# Side-chain changes in a minibinder against methylthioribulose-1-phosphate dehydratase

The target was methylthioribulose-1-phosphate dehydratase from Gammaproteobacteria.

Target sequence: MSNSHPQSIIDAGRWIDAQGWCPATGGNFSLRDGAGEVLITASGRHKGHLCEADLLRVDLAGAALDSTLKPSAETLLHTQLYQLDSKIGAVLHTHSVSATVLSLTSPGDWLGIEQLEMQKSLSGNQTHDAAIRIAIFDNTQDMQALAQTVAQRWQQGALSWGLLVRGHGLYAWGRDMAEARRHLEGLEFLFACQLELKRLGVAP

Starting binder sequence: SEEEKEKEKIEKTINLIDVMGELKVSITRIEKAIAKAKKSGDKEKEKKLKKSLKRLIANLAVAAKRVKMLIKVIAQ

Modelled complex:
Amino acid sequence: MSNSHPQSIIDAGRWIDAQGWCPATGGNFSLRDGAGEVLITASGRHKGHLCEADLLRVDLAGAALDSTLKPSAETLLHTQLYQLDSKIGAVLHTHSVSATVLSLTSPGDWLGIEQLEMQKSLSGNQTHDAAIRIAIFDNTQDMQALAQTVAQRWQQGALSWGLLVRGHGLYAWGRDMAEARRHLEGLEFLFACQLELKRLGVAP
Amino acid sequence: SEEEKEKEKIEKTINLIDVMGELKVSITRIEKAIAKAKKSGDKEKEKKLKKSLKRLIANLAVAAKRVKMLIKVIAQ
């Protein structure tokens, strides 16, 4: 019970809310839960006050299996990620100020980060010296089109840790909830640093 | 290295095969849900589920094609 999938989503929500990354009813959190199933937060719920009744099961197309709750259209980004990499076990979508501003103000399809120790919090990184980059996608309300665009860019090279949606926010992921939370926390620290560097006039 | 690149291709292939298995499970479930919606006369739910089924089948076909291509490259 203490390690149940519903409780890990509820706990992540409280933690993310404490950071200010899911204002109002923004954000959604999911876990891969059995073959071909995803457990995800329902739309219109405050993510810092979740209970088990606020969660629903969807298939890999985002269709609700056994619930009267309505999945948000953003569910399609979660299910797309699960279809792109079988090792993704958790996805966290947040609306932090840093992610929103950086995705809006960074030109092109990538946000570059280098020379920051916390890059090591992202799986596969052993040093601050290797530059990393986070994909940025243009925002749209057509979530099916956005999911297809993510899949197209994934074919050019698998994405790691998270992706930004311009002026919108972050989708971060990991093999399980613990790794997804570490990637989210690491990315948010890096984004906050990058935003401050831009304010100081020393970063593009 | 050539050895690291080959290992990455094998891992990607295994990854795609795992996803294909999950897609097949999802397809089976949604086909059953479509049949249930037809029996209950819920035409709106039936329409949404058929749209989702079409996406799952397309994604399965893309994954299968990529696996076939990766296997050819590995077998060289």

All complexes were modelled, and the binding outcomes were predicted from them rather than measured.

## The central face of helix 1

Step 1 made the change S26A in helix 1 of the starting binder, the initial baseline, and computed binding went down. S26 had formed a hydrogen bond to the backbone of target G36, whereas alanine only grazed target L60. Removing the hydroxyl probably cost a polar link to the target's loop with little packing in return.

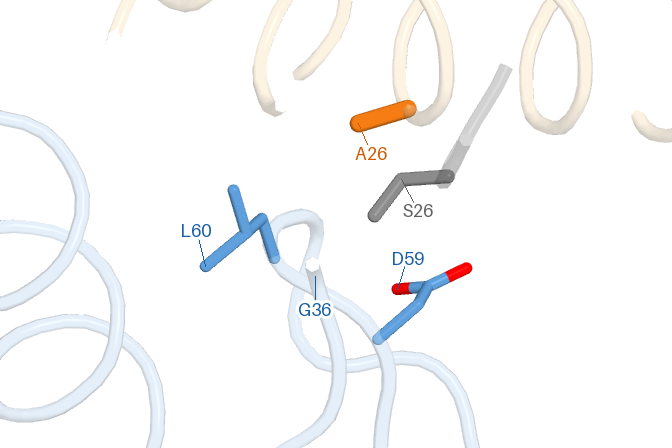
S26A is shown with the old side chain in gray, the new one in orange, and target G36, D59 and L60 in blue. Throughout, dashed lines are the polar contacts of just the one model drawn; the discussion ignores those that don't recur across predictions.

Step 2, V19N, was predicted to be very harmful. V19 had rested against target Q83 and S86, where a helix gives way to a loop, and the variant could not be placed reliably on the target. Asparagine is close to valine in size but polar, which suggested that nonpolar packing mattered here.

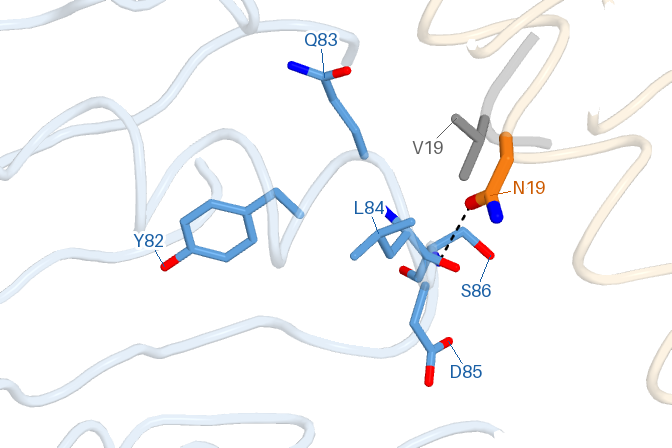
V19N is shown with target residues Y82 through S86.

In step 3, L23K gave what was expected to be a much weaker binder. L23 had packed against target L60 and Q83, and with lysine no dependable binding arrangement emerged. A likely reason was the cost of taking a charged group out of water and setting it against a leucine.

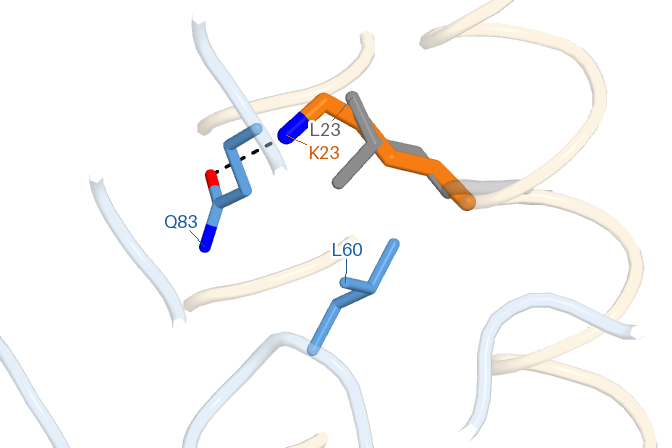
L23K is shown beside target L60 and Q83.

Step 4 introduced E22R, and computed binding fell sharply. E22 had formed a salt bridge with target R32. The variant's position on the target was uncertain, but reversing the charge would plausibly have turned that attraction into repulsion.

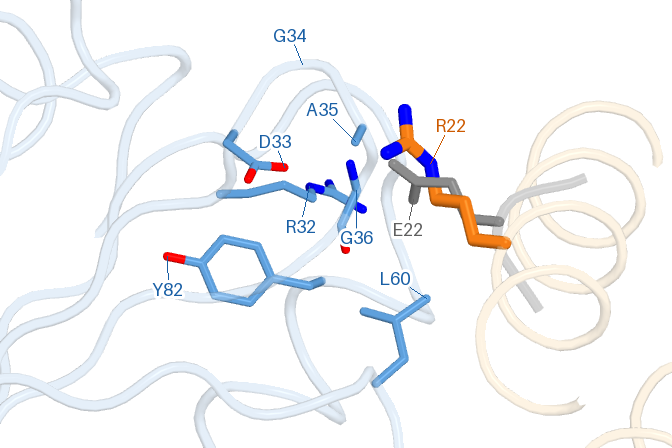
E22R is shown among target residues including R32, D33 and G36.

Step 5 combined L23S with V25W and was predicted to do substantial harm. In the baseline, L23 had contacted target L60 and Q83, and V25 had lain against target A35; the variant had no well-defined placement. Serine removed much of a nonpolar side chain while tryptophan added bulk, and their effects could not be separated.

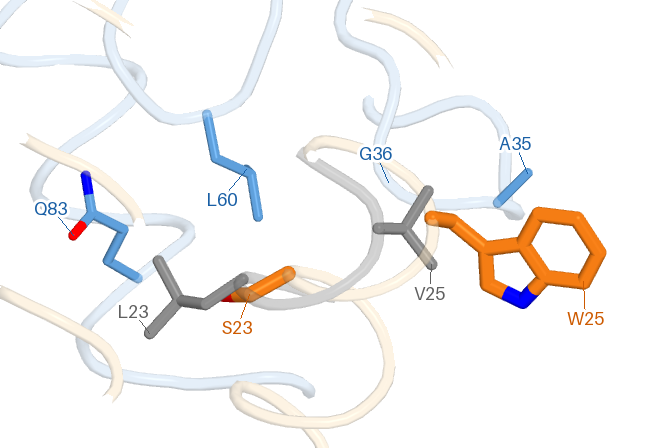
L23S and V25W are shown with target A35, G36, L60 and Q83.

With V25A and S26T together in step 6, computed binding decreased. A25 lost valine's contact with target A35 and found no consistent replacement. T26 packed against target L60 in place of serine's hydrogen bond to the target G36 backbone, so keeping a hydroxyl did not preserve that bond. Either loss could have contributed.

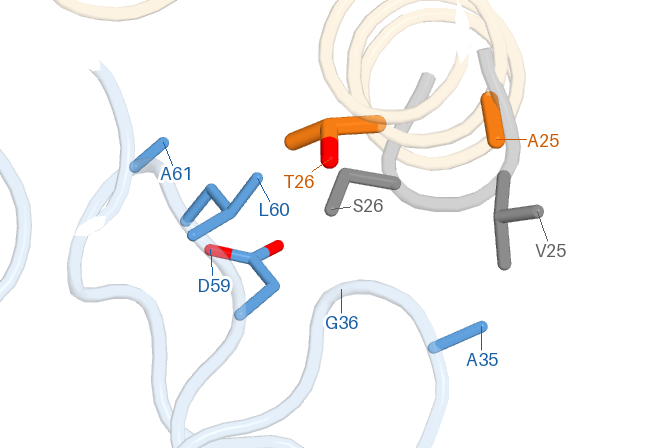
V25A and S26T are shown with target A35, G36, D59, L60 and A61.

Step 7, E22Q, was expected to yield a weaker binder. Glutamine has roughly the shape of glutamate but cannot form its salt bridge with target R32, and the modelled complex was again unreliable. The penalty was smaller than for arginine, consistent with a site that preferred a negative charge to a neutral group, and a neutral group to a positive charge.

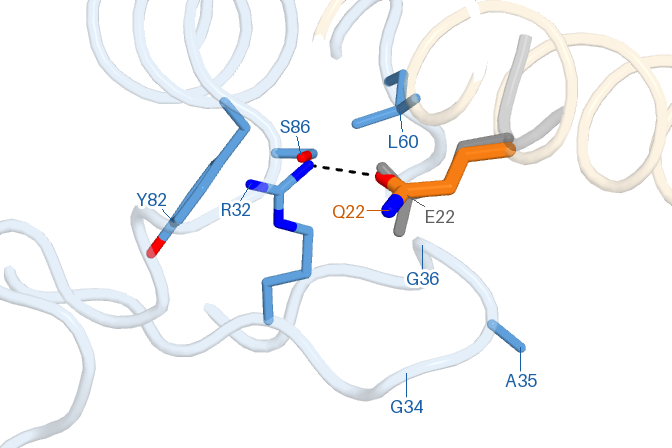
E22Q is shown among target residues including R32, G34 and G36.

Step 8 paired E22G with L23F, and computed binding dropped steeply. No trustworthy arrangement replaced the one in which E22 met target R32 and L23 met target L60 and Q83. Glycine removes the charge and tends to destabilize helices, while phenylalanine may have been too bulky, but neither could be singled out. The starting design remained the baseline.

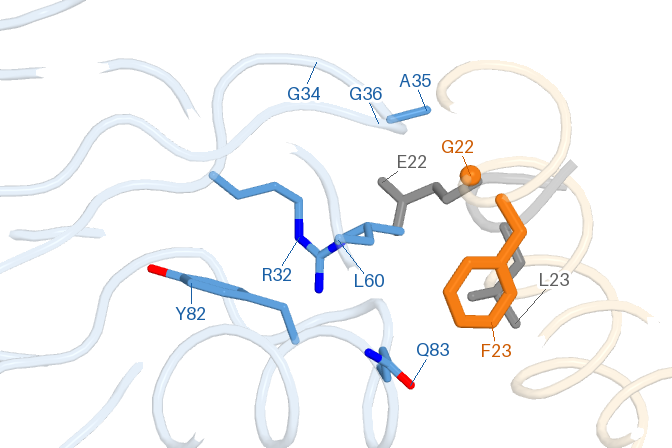
E22G and L23F are shown with target residues including R32, L60 and Q83.

## Contacts with the target loops around A35 and A63

Step 9, V25M in helix 1, was predicted to be helpful and became the baseline. Methionine packed against target A35, as valine had. Binder E22 gained packing and a backbone hydrogen bond with target G34, although it also came near the like charge of target D33. The longer, more flexible side chain may have let the helix settle more favorably against this loop.

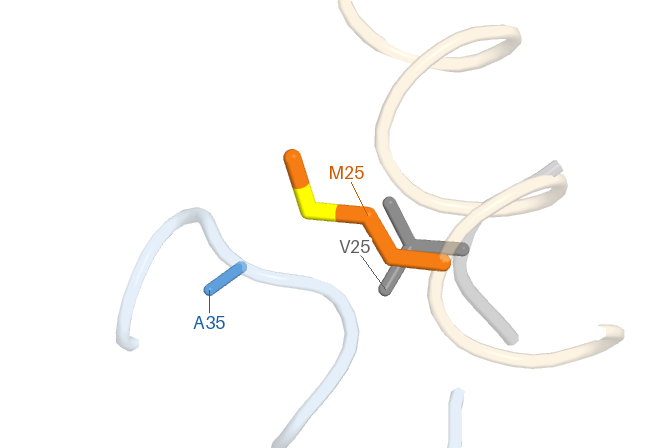
V25M is shown next to target A35.

Step 10 combined R29N in helix 1 with K48Y in helix 2, and computed binding went up. N29 kept arginine's hydrogen bond to the backbone of target A35 but gave up its packing and salt bridge with target E37. K48 had made no lasting contact, whereas Y48 lay against target A63 and hydrogen-bonded to the backbone of target A64.

Elsewhere, binder S26 gained a hydrogen bond to the target L60 backbone, and binder E22 lost both its contacts with target G34 and its closeness to target D33. Tyrosine's ring and hydroxyl plausibly suited a loop of small residues with accessible backbone, but neither change was tested alone. Both were carried forward.

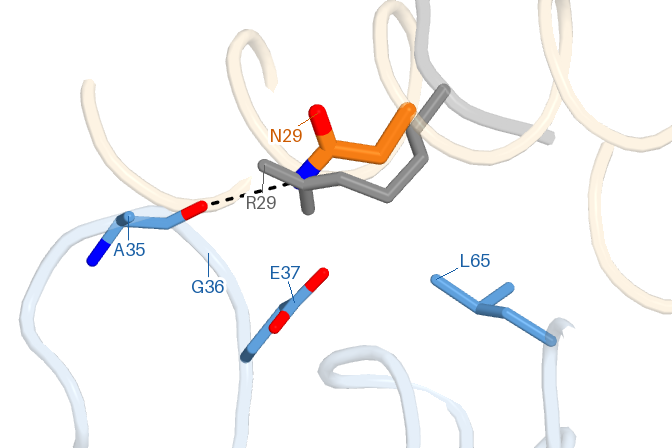
R29N is shown with target A35, G36, E37 and L65.

In step 11, M25V restored the original residue and was predicted to be harmful. Valine still touched target A35, and binder L23 gained packing against target Q83. However, binder N29 lost its hydrogen bond to the A35 backbone, and binder L56 lost contact with target D59. Methionine was retained, having now been favored in two backgrounds, perhaps through its effect on how neighboring residues sat.

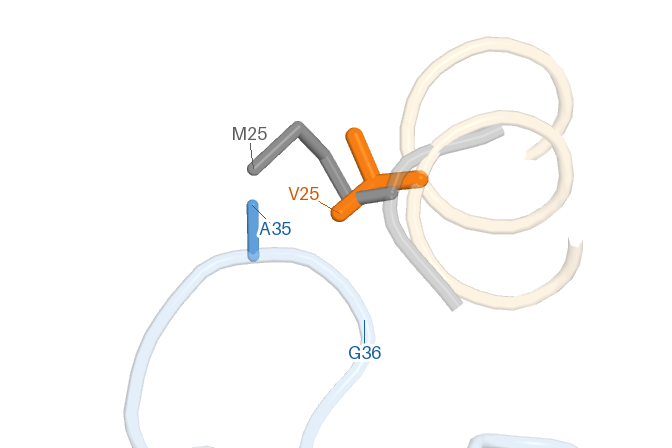
M25V is shown beside target A35 and G36.

Step 12 made the change I30V in helix 1, giving a design expected to be a stronger binder. I30 had packed against target L65, while V30 met target D59. Binder E22 gained a hydrogen bond to the target G36 backbone, and binder L23 and S26 gained packing against target Q83 and L60, respectively. Packing between E22 and target R32 was lost, as was a hydrogen bond from binder K45 to the target L65 backbone. Trimming one carbon may have allowed a closer fit along the helix, and this design became the baseline.

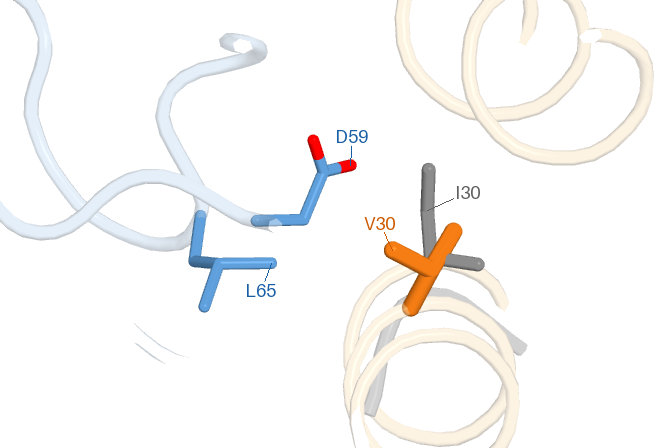
I30V is shown with target D59 and L65.

After V30M in step 13, computed binding went down markedly. Where valine had packed against target D59, methionine only brushed target D59, A61 and A63. The hydrogen bond from binder E22 to target G36 disappeared, along with those that binder N29 made in this baseline to target A35 and E37. Together with step 12, this suggested that longer side chains at position 30 disturbed the seating of helix 1, and V30 stayed.

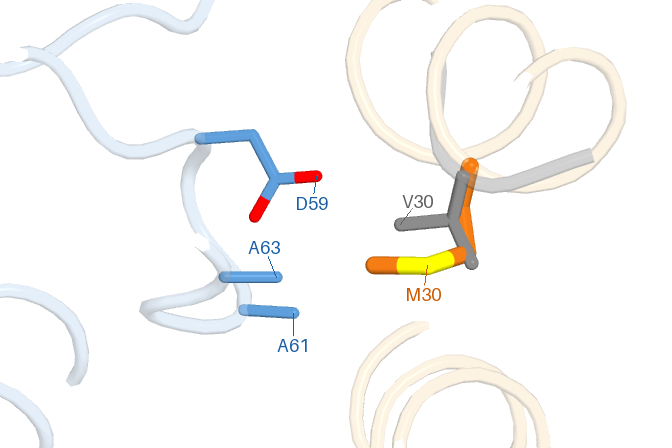
V30M is shown with target D59, A61 and A63, with the old binder laid onto the new pose.

## Helix 2 opposite target D59

Step 14, S52W, was predicted to be strongly harmful. S52 had hydrogen-bonded to target D59, and the tryptophan variant could not be positioned with any certainty. The large ring probably did not fit where a small hydroxyl had approached the loop.

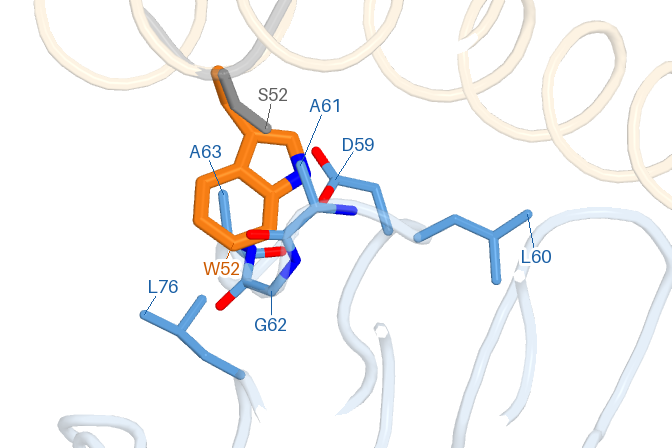
S52W is shown with target D59 through A63 and L76, with the variant laid onto the earlier design's pose.

Step 15 tried S52L, which was expected to make a far weaker binder. Leucine packed against target A61 and A63 in place of the hydrogen bond to target D59. Distant contacts shifted too: binder V19 exchanged target Q83 for D85, and binder V62 reached target Q155. Binder N15 lost its packing against target D85, and binder E22 its bond to the target G36 backbone. Both replacements pointed to a need for a small polar residue, and S52 was kept.

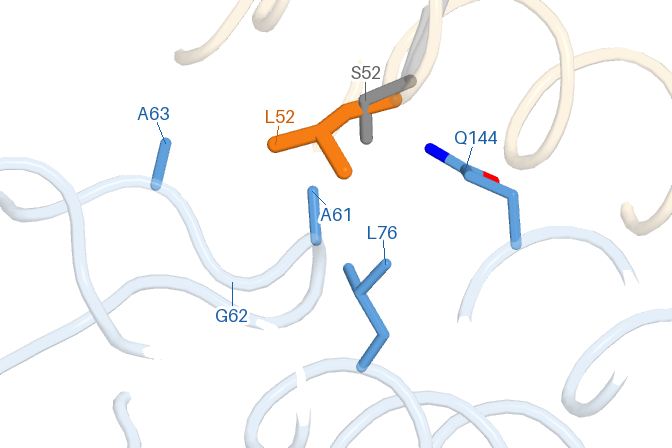
S52L is shown with target residues including A61, G62 and A63, with the old binder laid onto the new pose.

## Helix 1 opposite target E37 and Q83

Step 16 introduced N29D, and computed binding declined greatly. N29 had packed against target E37 and hydrogen-bonded to both E37 and the target A35 backbone. Aspartate instead placed a negative charge near E37, and binder E22 also lost its bond to the target G36 backbone. Because the two side chains are almost the same size, repulsion and the missing hydrogen-bond donor were the likely causes.

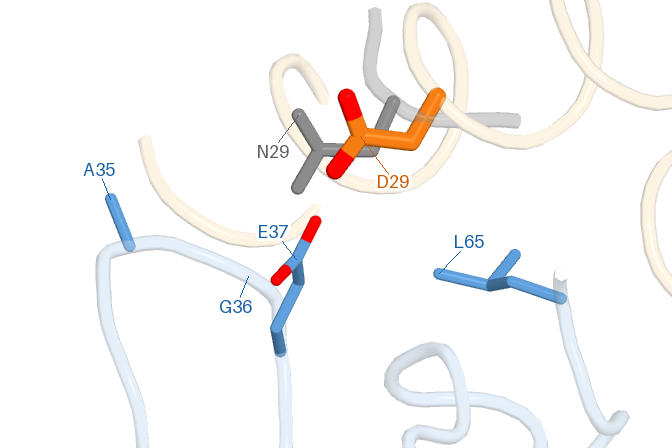
N29D is shown with target A35, G36, E37 and L65.

In step 17, V19W was predicted to be highly damaging and was not adopted. Valine's contacts with target Q83 and S86 gave way to a complex with no reliable arrangement. Taken with V19N, the result suggested that this position needed a side chain that was both compact and nonpolar.

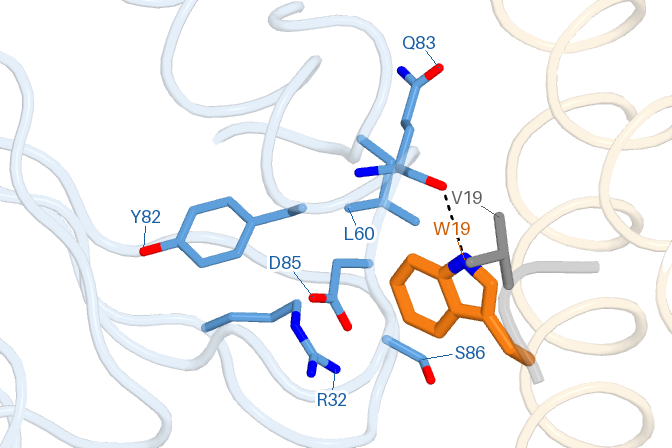
V19W is shown among target residues including Y82, Q83 and S86.

## The interface as a whole

The best design came from step 12 and carried V25M, R29N, I30V and K48Y. It was expected to be a much stronger binder than the starting design, and its interface was modelled with confidence.

Final binder sequence: SEEEKEKEKIEKTINLIDVMGELKMSITNVEKAIAKAKKSGDKEKEKYLKKSLKRLIANLAVAAKRVKMLIKVIAQ

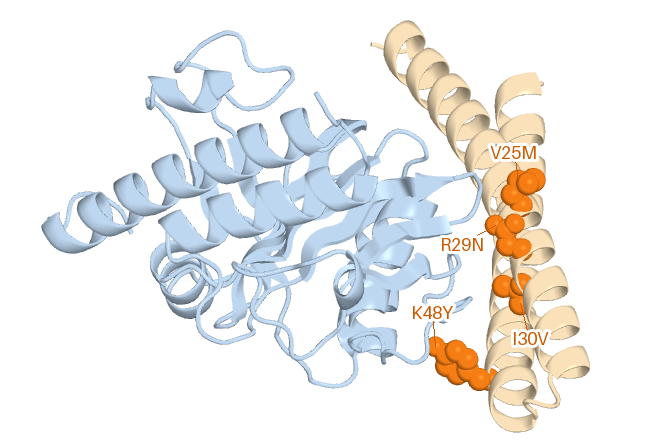
The final complex is shown with the target in pale blue, the binder in pale orange, and the side chains changed by V25M, R29N, I30V and K48Y as orange spheres.

On binder helix 1, the predictions favored nonpolar side chains of well-matched size: V19 against target Q83 and S86, L23 against target L60 and Q83, a longer M25 against target A35, and a short V30 against target D59. Polar residues between them bonded to the target's loops, with E22 reaching the G36 backbone, S26 the G36 and L60 backbones, and N29 both E37 and the A35 backbone. Glutamate was preferred at position 22 in the starting design, although its salt bridge to target R32 was absent from the final model.

On binder helix 2, the predictions favored a small hydrogen-bonding residue at position 52, facing target D59. Y48 engaged target A63 and A64, but its predicted benefit was established only jointly with R29N. Binder N15 on helix 1 and K45, L56, N59 and R66 on helix 2 also contacted the target, though their preferences went untested.

The predictions disfavored a polar or bulky residue at binder position 19, a positive charge at 23, neutralizing or reversing the charge at 22, and removing the hydroxyl at 26. They likewise argued against an acid at 29, a long side chain at 30, and a large nonpolar one at 52.